The surface in question belongs to a KdgM family oligogalacturonate-specific porin from Enterobacter hormaechei. It is mostly β-strand, takes in both ends of the chain, and mixes aromatic side chains with charged ones.

Target sequence: KLAASPWNELEGWYPLVSYQALTIYGGALVNENTDGSGGAGYFDFKYTVEKDLSVTLRARYNHRNYDSENNYSRKKPADTLESHLGISYTINKDWNYYLEPAYFKHLNDFHAGNGKGHHVEVDNVLTYTGFDHFQPYVSLAYMDRSIAENNENYRIRLGVRYNF

The starting minibinder, 78 residues long: MSNSVELYLSYDNDDGDYPSLEIKGLKLPIPFRQTVDVNSKNARKEIREFLDFAEELIELAKDDGDDPEPEDPTRSRR

The two are predicted to dock like this:
């Protein structure tokens, strides 16, 4: 079913505090598609362990209203509290590896397709950084989001970033 | 610090996650993202129109010069 495209989102963030190796960001976003609308706010606590290694903790609150009633749309909003741990490691001048385990706590009696009030996700991203501007990457994620649908439990992403 | 444009293909169980194009940078007010259904018969036209729009935004970002920009937060999820 293709009912939920396109997704439109605006997001902004700002460094609130920078002290030695620690930078704290505050951010917020709003989004909408054909199924509903929502927004989120978050704080990132980034610590630069060394020039090739950084660790970021993100605490995010996500709020979404769906247009129709189903497992994800109710009279109550679908709210989620998220905790992400991001680990970025520059292997060398040509490669970066990024690992992100995350925990999602579902609120307001909302659950994912796993029948629980929570789920986890672990994302892995390998990025080629050897070109001057283009950074192709691949990501593989696993999540325990559904009991019934295996394709709801993994994500494969292939992309390219152009920096200028 | 630099601005960026990103294009990716994504497969997962989120009904709204299709190929995405994203533009980021401090010189833009905020990052935004739009997706295109690659199976649409209009997909080529939609991609071209989005790239034309991104080109205009890139030119606006270049006009302000470079300042340090906050590190892009980790990838967002739906």
């Amino acid at each position: 079913k293709l009912a939920a495209s396109p997704w439109n989102e605006l997001e902004g963030w700002y460094p609130l505090v920078s002290y030695q190796a620690l930078t704290i960001y505050g951010g917020a976003l709003v989004n909408e598609n054909t199924d509903g609308s929502g927004g989120a706010g978050y704080f990132d606590f980034k610590y630069t362990v060394e020039k090739d290694l950084s660790v970021t903790l993100r605490a995010r609150y996500n709020h979404r209203n769906y247009d129709s009633e189903n497992n994800y749309s109710r009279k109550k909003p679908a709210d989620t509290l998220e905790s992400h741990l991001g680990i970025s490691y520059t292997i060398n001048k040509d490669w970066n590896y990024y690992l992100e385990p995350a925990y999602f706590k579902h609120l307001n009696d909302f659950h994912a397709g796993n029948g629980k009030g929570h789920h986890v996700e672990v994302d892995n991203v390998l990025t080629y950084t050897g070109f001057d501007h283009f950074q192709p990457y691949v990501s593989l994620a696993y999540m325990d989001r559904s009991i019934a649908e295996n394709n709801e439990n993994y994500r494969i992403r292939l992309g390219v970033r152009y920096n200028f | 610090m630099s601005n960026s444009v990103e294009l990716y293909l994504s497969y997962d169980n989120d009904d709204g996650d299709y190929p995405s194009l994203e533009i980021k940078g401090l010189k833009l007010p905020i990052p935004f993202r739009q997706t295109v259904d690659v199976n649409s018969k209009n997909a080529r036209k939609e991609i071209r129109e989005f790239l034309d729009f991104a080109e205009e935004l890139i030119e606006l970002a270049k006009d302000d010069g470079d300042d340090p920009e906050p590190e892009d937060p980790t990838r967002s999820r739906r």

All structures and outcomes here are computed predictions, and none has been checked by experiment. Swaps are always in the binder and are made on the baseline, the best design so far.

## Positions 14 and 31

What happens on changing aspartate 14 to arginine and proline 31 to alanine? Neither old residue has dependable contacts, because the starting binder cannot be placed reliably on the target.

The pair is computed to be favorable and becomes the baseline. Arg14 rests against target Asn150 and Glu152, while Ala31, in the third strand, forms a backbone hydrogen bond with target Glu11 and touches Trp13. Alanine supplies the backbone NH that proline lacks, plausibly helping strand pairing, and arginine suits an acidic neighbor. Either could be responsible.

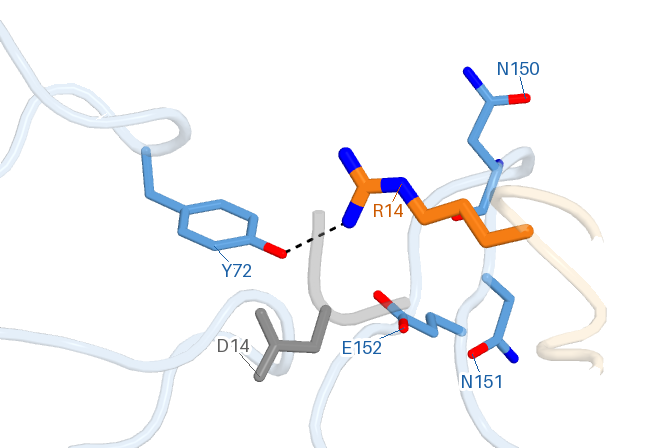
Aspartate 14 to arginine, with the old side chain gray, the new one orange, and target residues including Asn150, Asn151 and Glu152 blue. Dashes in these pictures mark polar contacts in a single prediction; a bond that most other predictions lack is treated as absent in the text.

## Positions 5, 6, 12 and 72

How does the binder respond to valine 5 to isoleucine, glutamate 6 to arginine, aspartate 12 to methionine and aspartate 72 to glutamate? Val5 pairs with the backbone of target Tyr162, and Glu6 hydrogen-bonds to target Tyr137 and forms a salt bridge with Arg161. Asp12 and Asp72 touch target Arg155 and Trp13, respectively.

This design scores far below the baseline and no longer has a trustworthy placement. Facing target Arg161 with another positive charge is a likely culprit, though that swap is not isolated.

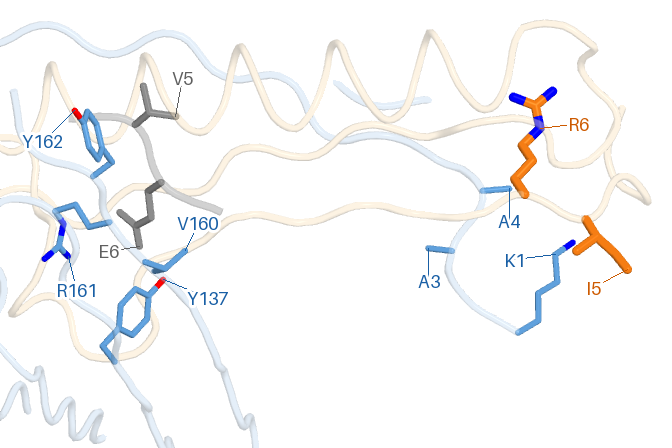
Glutamate 6 to arginine and valine 5 to isoleucine, overlaid near target Tyr137, Arg161 and Tyr162.

## Positions 8, 11, 69 and 76

What about tyrosine 8 to lysine, tyrosine 11 to phenylalanine, glutamate 69 to leucine and serine 76 to threonine? In the first strand, Tyr8 lies against target Arg157 and Tyr11 pairs with target Ile156. The other two, both loop residues, have no lasting partners.

Together they are predicted to boost binding, and all are kept. The binder shifts: Leu69 meets target Pro15, Thr76 makes a backbone hydrogen bond to target Arg157, and Phe11 retains the pairing. Lys8 touches target Tyr137 and the like-charged Arg157, so the new loop contacts may be outweighing some repulsion.

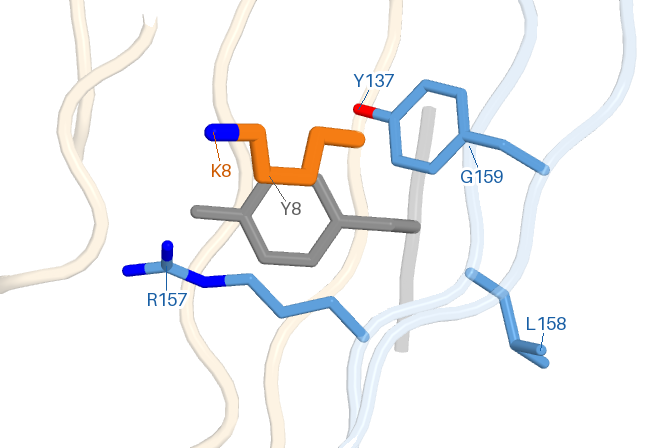
Tyrosine 8 to lysine, with target Tyr137, Arg157, Leu158 and Gly159.

## Positions 58 and 69

Where do isoleucine 58 to valine and leucine 69 to proline lead? Ile58, in the helix, leans on target Phe164, and Leu69 on target Pro15.

The result is inferior by the score. Val58 still reaches target Phe164, but Pro69 has no regular partner. Losing that nonpolar contact, or stiffening the loop, could explain the drop, as could the shorter valine.

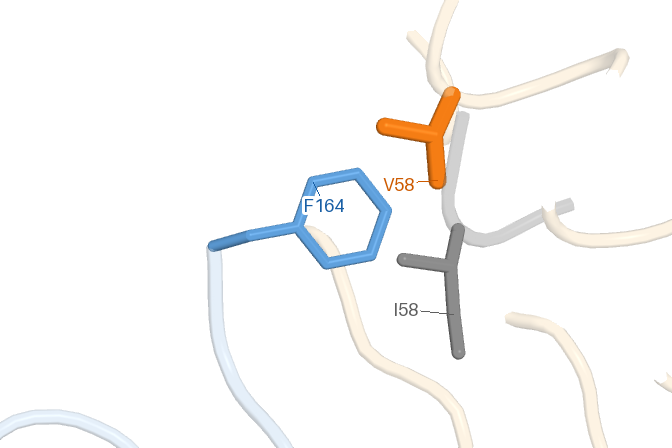
Isoleucine 58 to valine, beside target Phe164.

## Positions 9 and 31

What comes of leucine 9 to phenylalanine with alanine 31 to valine? The old residues pair with the backbones of target Leu158 and Glu11, respectively, and Ala31 also touches target Trp13.

The combination is computed to be unfavorable. Both backbone bonds survive and Val31 adds packing against target Glu11, but the binder moves, parting its Phe32 from target Leu10. Extra bulk at either position may disturb how the strands sit.

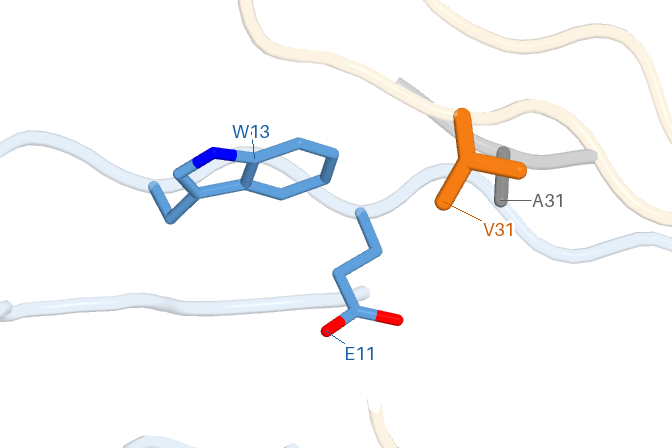
Alanine 31 to valine, with target Glu11 and Trp13.

## Position 28

Does changing leucine 28 to glycine matter? Leu28 sits in a loop and makes no consistent contact with the target.

The design scores far above the baseline and replaces it. Gly28 only grazes target Trp13, but the binder resettles. Its Leu26 takes over from Lys24 against that tryptophan, and its Gln34 meets target Pro6 and hydrogen-bonds to Asn8. Glycine allows backbone angles that leucine resists, which probably lets the neighboring strands fit more closely.

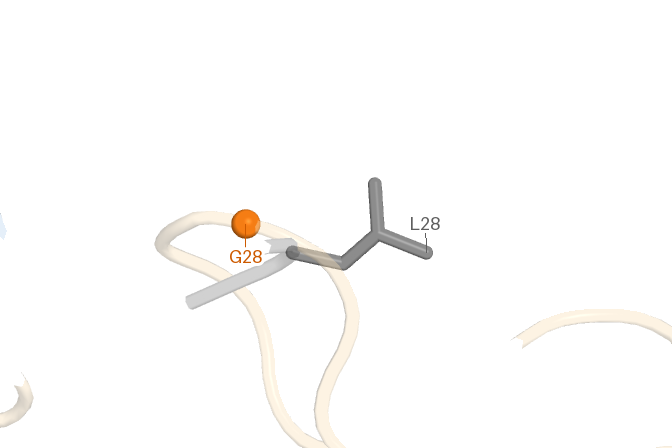
Leucine 28 to glycine, with no target residue near enough to draw.

## Position 15

And aspartate 15 to glycine, in another loop? Asp15 only brushes target Lys1 and Glu149.

The score is essentially unchanged, so the baseline stays. Gly15 has no persistent contact, while binder Asp12 gains a hydrogen bond to target Asn153 and binder Asn13 loses its packing against target Tyr154. These small adjustments may cancel.

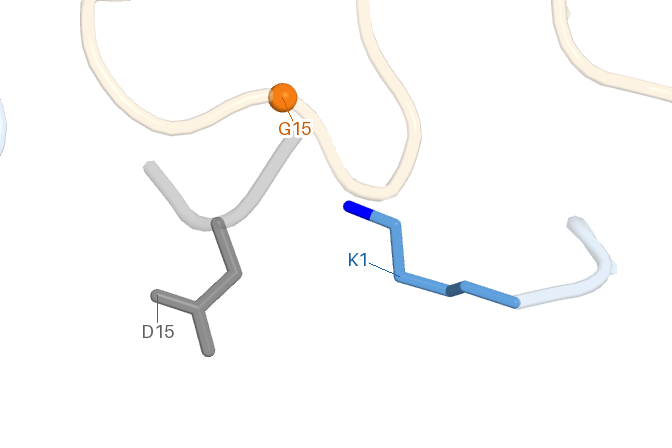
Aspartate 15 to glycine, near target Lys1.

## Positions 75 and 78

What does reversing charges in the tail do, with arginine 75 to aspartate and arginine 78 to aspartate? Arg75 forms a salt bridge with target Glu100 but lies near target Arg157. Arg78 has no fixed partner.

The design scores about level with the baseline and is not kept. Asp75 now bridges to target Arg161, and Asp78 stays unengaged. This mixed-charge surface seems to offer a partner for either sign.

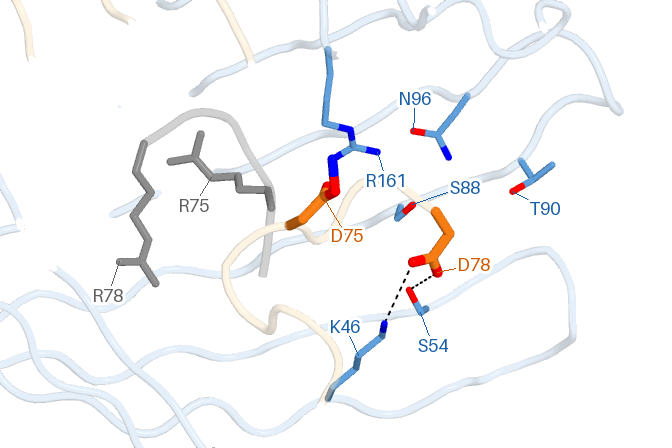
Arginines 75 and 78 to aspartate, with target residues including Lys46, Asn96 and Arg161.

## Positions 12 and 36

How do aspartate 12 to tryptophan and valine 36 to serine fare? Asp12 rests on target Arg155, close to the like-charged Glu152, and Val36 sits against target Pro6.

They are predicted to diminish binding. Trp12 contacts target Glu152 and Arg155, but Ser36 hardly reaches the proline. The binder shifts, and its Asp37 and Glu46 lose contacts with target Ser5. A small polar residue may loosen this end of the third strand, or the bulky tryptophan may displace the binder.

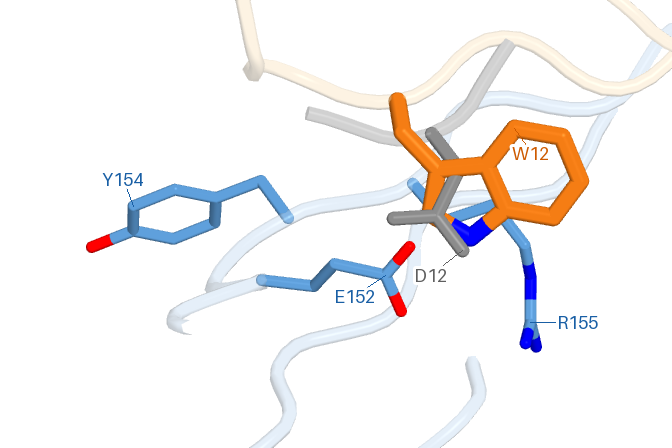
Aspartate 12 to tryptophan, with target Glu152, Tyr154 and Arg155.

## Position 72

What follows from aspartate 72 to arginine? In the baseline, this loop residue lies against target Trp13.

The swap is computed to be roughly neutral, and the baseline stands. Arg72 keeps the tryptophan contact but approaches target Arg58, and binder Glu71 loses its salt bridge to target Lys46. Those changes look costly, so the contacts do not explain the even result.

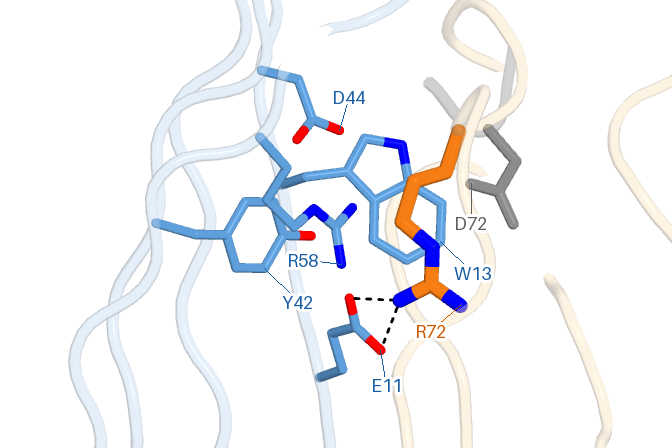
Aspartate 72 to arginine, with target residues including Trp13, Asp44 and Arg58.

## Positions 8 and 13

What is the effect of lysine 8 to methionine plus asparagine 13 to serine? Lys8 lies against target Arg157, while Asn13 hydrogen-bonds to the backbones of target Asn153 and Tyr154.

This design scores below the baseline. Met8 removes the like-charge pairing and touches target Tyr137, Arg157 and Gly159, and Ser13 still bonds to both of asparagine's partners. Little looks harmful locally, but distant contacts with target Leu10 and Ser5 disappear, which may be the cost.

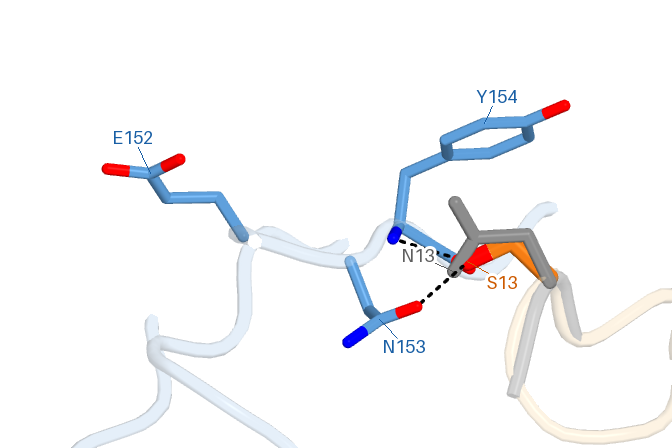
Asparagine 13 to serine, with target Glu152, Asn153 and Tyr154.

## Positions 20, 32, 33 and 72

How do serine 20 to alanine, phenylalanine 32 to isoleucine, arginine 33 to lysine and aspartate 72 to glutamate add up? Ser20 has no regular target contact, Phe32 covers target Leu10, Arg33 forms a salt bridge with target Glu9, and Asp72 touches target Trp13.

By the score, the set is inferior. Ile32 only skims target Leu10, and Lys33 keeps the backbone bond to target Glu9 without the salt bridge. Ala20 and Glu72 behave like their predecessors, so suspicion falls on the two third-strand swaps.

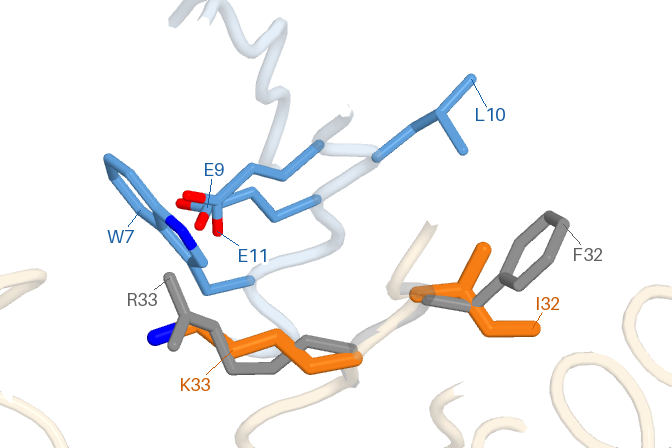
Arginine 33 to lysine and phenylalanine 32 to isoleucine, with target Trp7, Glu9, Leu10 and Glu11.

## Position 54

What about alanine 54 to phenylalanine? This helix residue has no sustained contact with the target.

The swap is computed to be unfavorable. Phe54 does not engage the target either, yet contacts change elsewhere, and binder Asp37 leaves target Ser5. The ring may crowd the binder's own fold, though the contacts give no clear explanation.

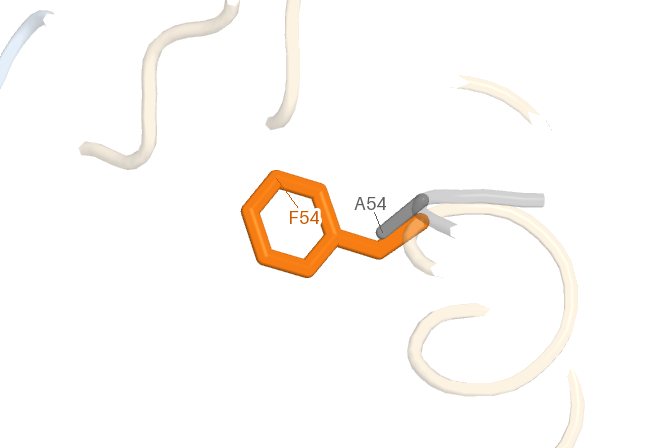
Alanine 54 to phenylalanine, with no target residue within drawing range.

## Positions 3, 6, 7 and 73

What results from asparagine 3 to serine, glutamate 6 to glutamine, leucine 7 to tryptophan and proline 73 to threonine? Asn3 and Leu7 pair with target Phe164 and Val160, respectively. Glu6 contacts target Tyr137 and Arg161, and Pro73 nestles among target Trp13, Tyr25 and Asp44.

These swaps are predicted to diminish binding sharply. The first strand slips by two residues, so Trp7 pairs with target Tyr162 and binder Val5 with target Phe164. Gln6 bonds to target Asn163, while Ser3 and Thr73 make only glancing contacts. The altered register is a likely cause, but no single swap can be blamed.

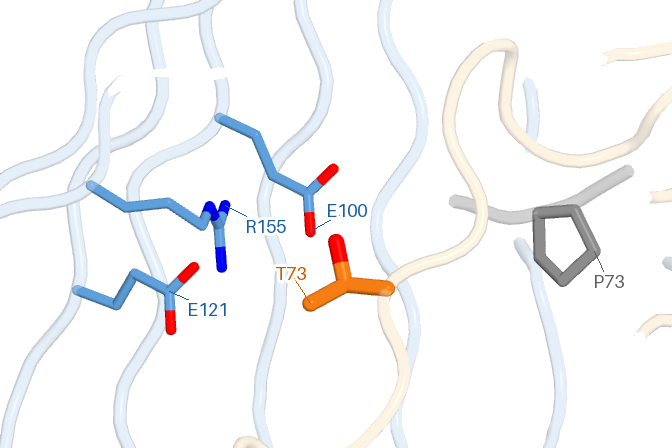
Proline 73 to threonine, with target Glu100, Glu121 and Arg155.

## Position 11

How does phenylalanine 11 to aspartate play out? Phe11 shares a backbone hydrogen bond with target Ile156.

It scores below the baseline. Asp11 keeps that bond, but nearby binder Asn13 loses its backbone pairing and packing with target Tyr154. Aspartate is a poor strand former and may fray this end of the strand.

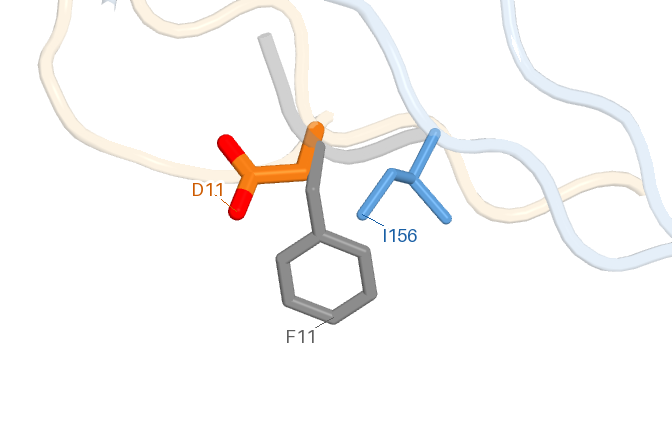
Phenylalanine 11 to aspartate, beside target Ile156.

## What this target wants

The best design overall is the one completed by leucine 28 to glycine. It also carries Lys8, Phe11, Arg14, Ala31, Leu69 and Thr76, scores far above the start, and has a confidently predicted interface.

Its sequence: MSNSVELKLSFDNRDGDYPSLEIKGLKGPIAFRQTVDVNSKNARKEIREFLDFAEELIELAKDDGDDPLPEDPTRTRR

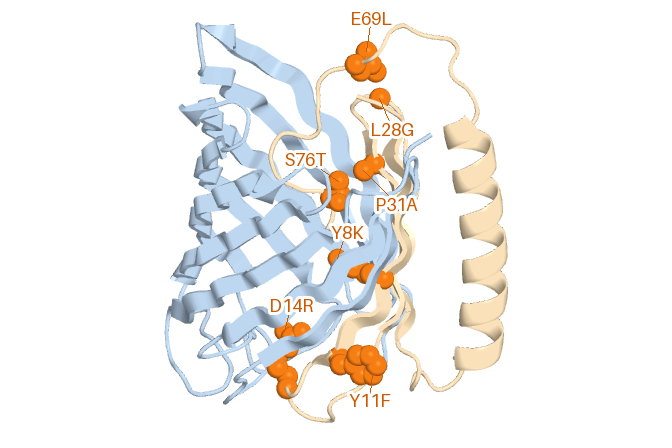
The whole final complex, with the target pale blue, the binder pale orange, and side chains that differ from the start as orange spheres.

The predictions favor a binder that pairs backbones with both ends of the target chain. Binder positions 3 to 13 run along target Phe164 to Tyr154, and positions 29 to 35 along target Trp13 to Trp7. Glycine at 28 is the clearest single gain, and the favored design has a small residue with a free backbone NH at 31 and an aromatic one at 11.

Among side chains, the predictions favor keeping acidic Glu6 by target Tyr137 and Arg161, and basic Arg33 by target Glu9. They also favor nonpolar packing, with binder Leu26 and Pro73 on target Trp13, binder Phe32 on target Leu10, and binder Val36 on target Pro6. Either charge is tolerated at binder positions 72, 75 and 78.

They argue against aspartate at 11 and phenylalanine at 54. With less certainty, because these swaps come in groups, they also disfavor arginine at 6, proline at 31 or 69, and large aromatic rings at 7, 9 or 12.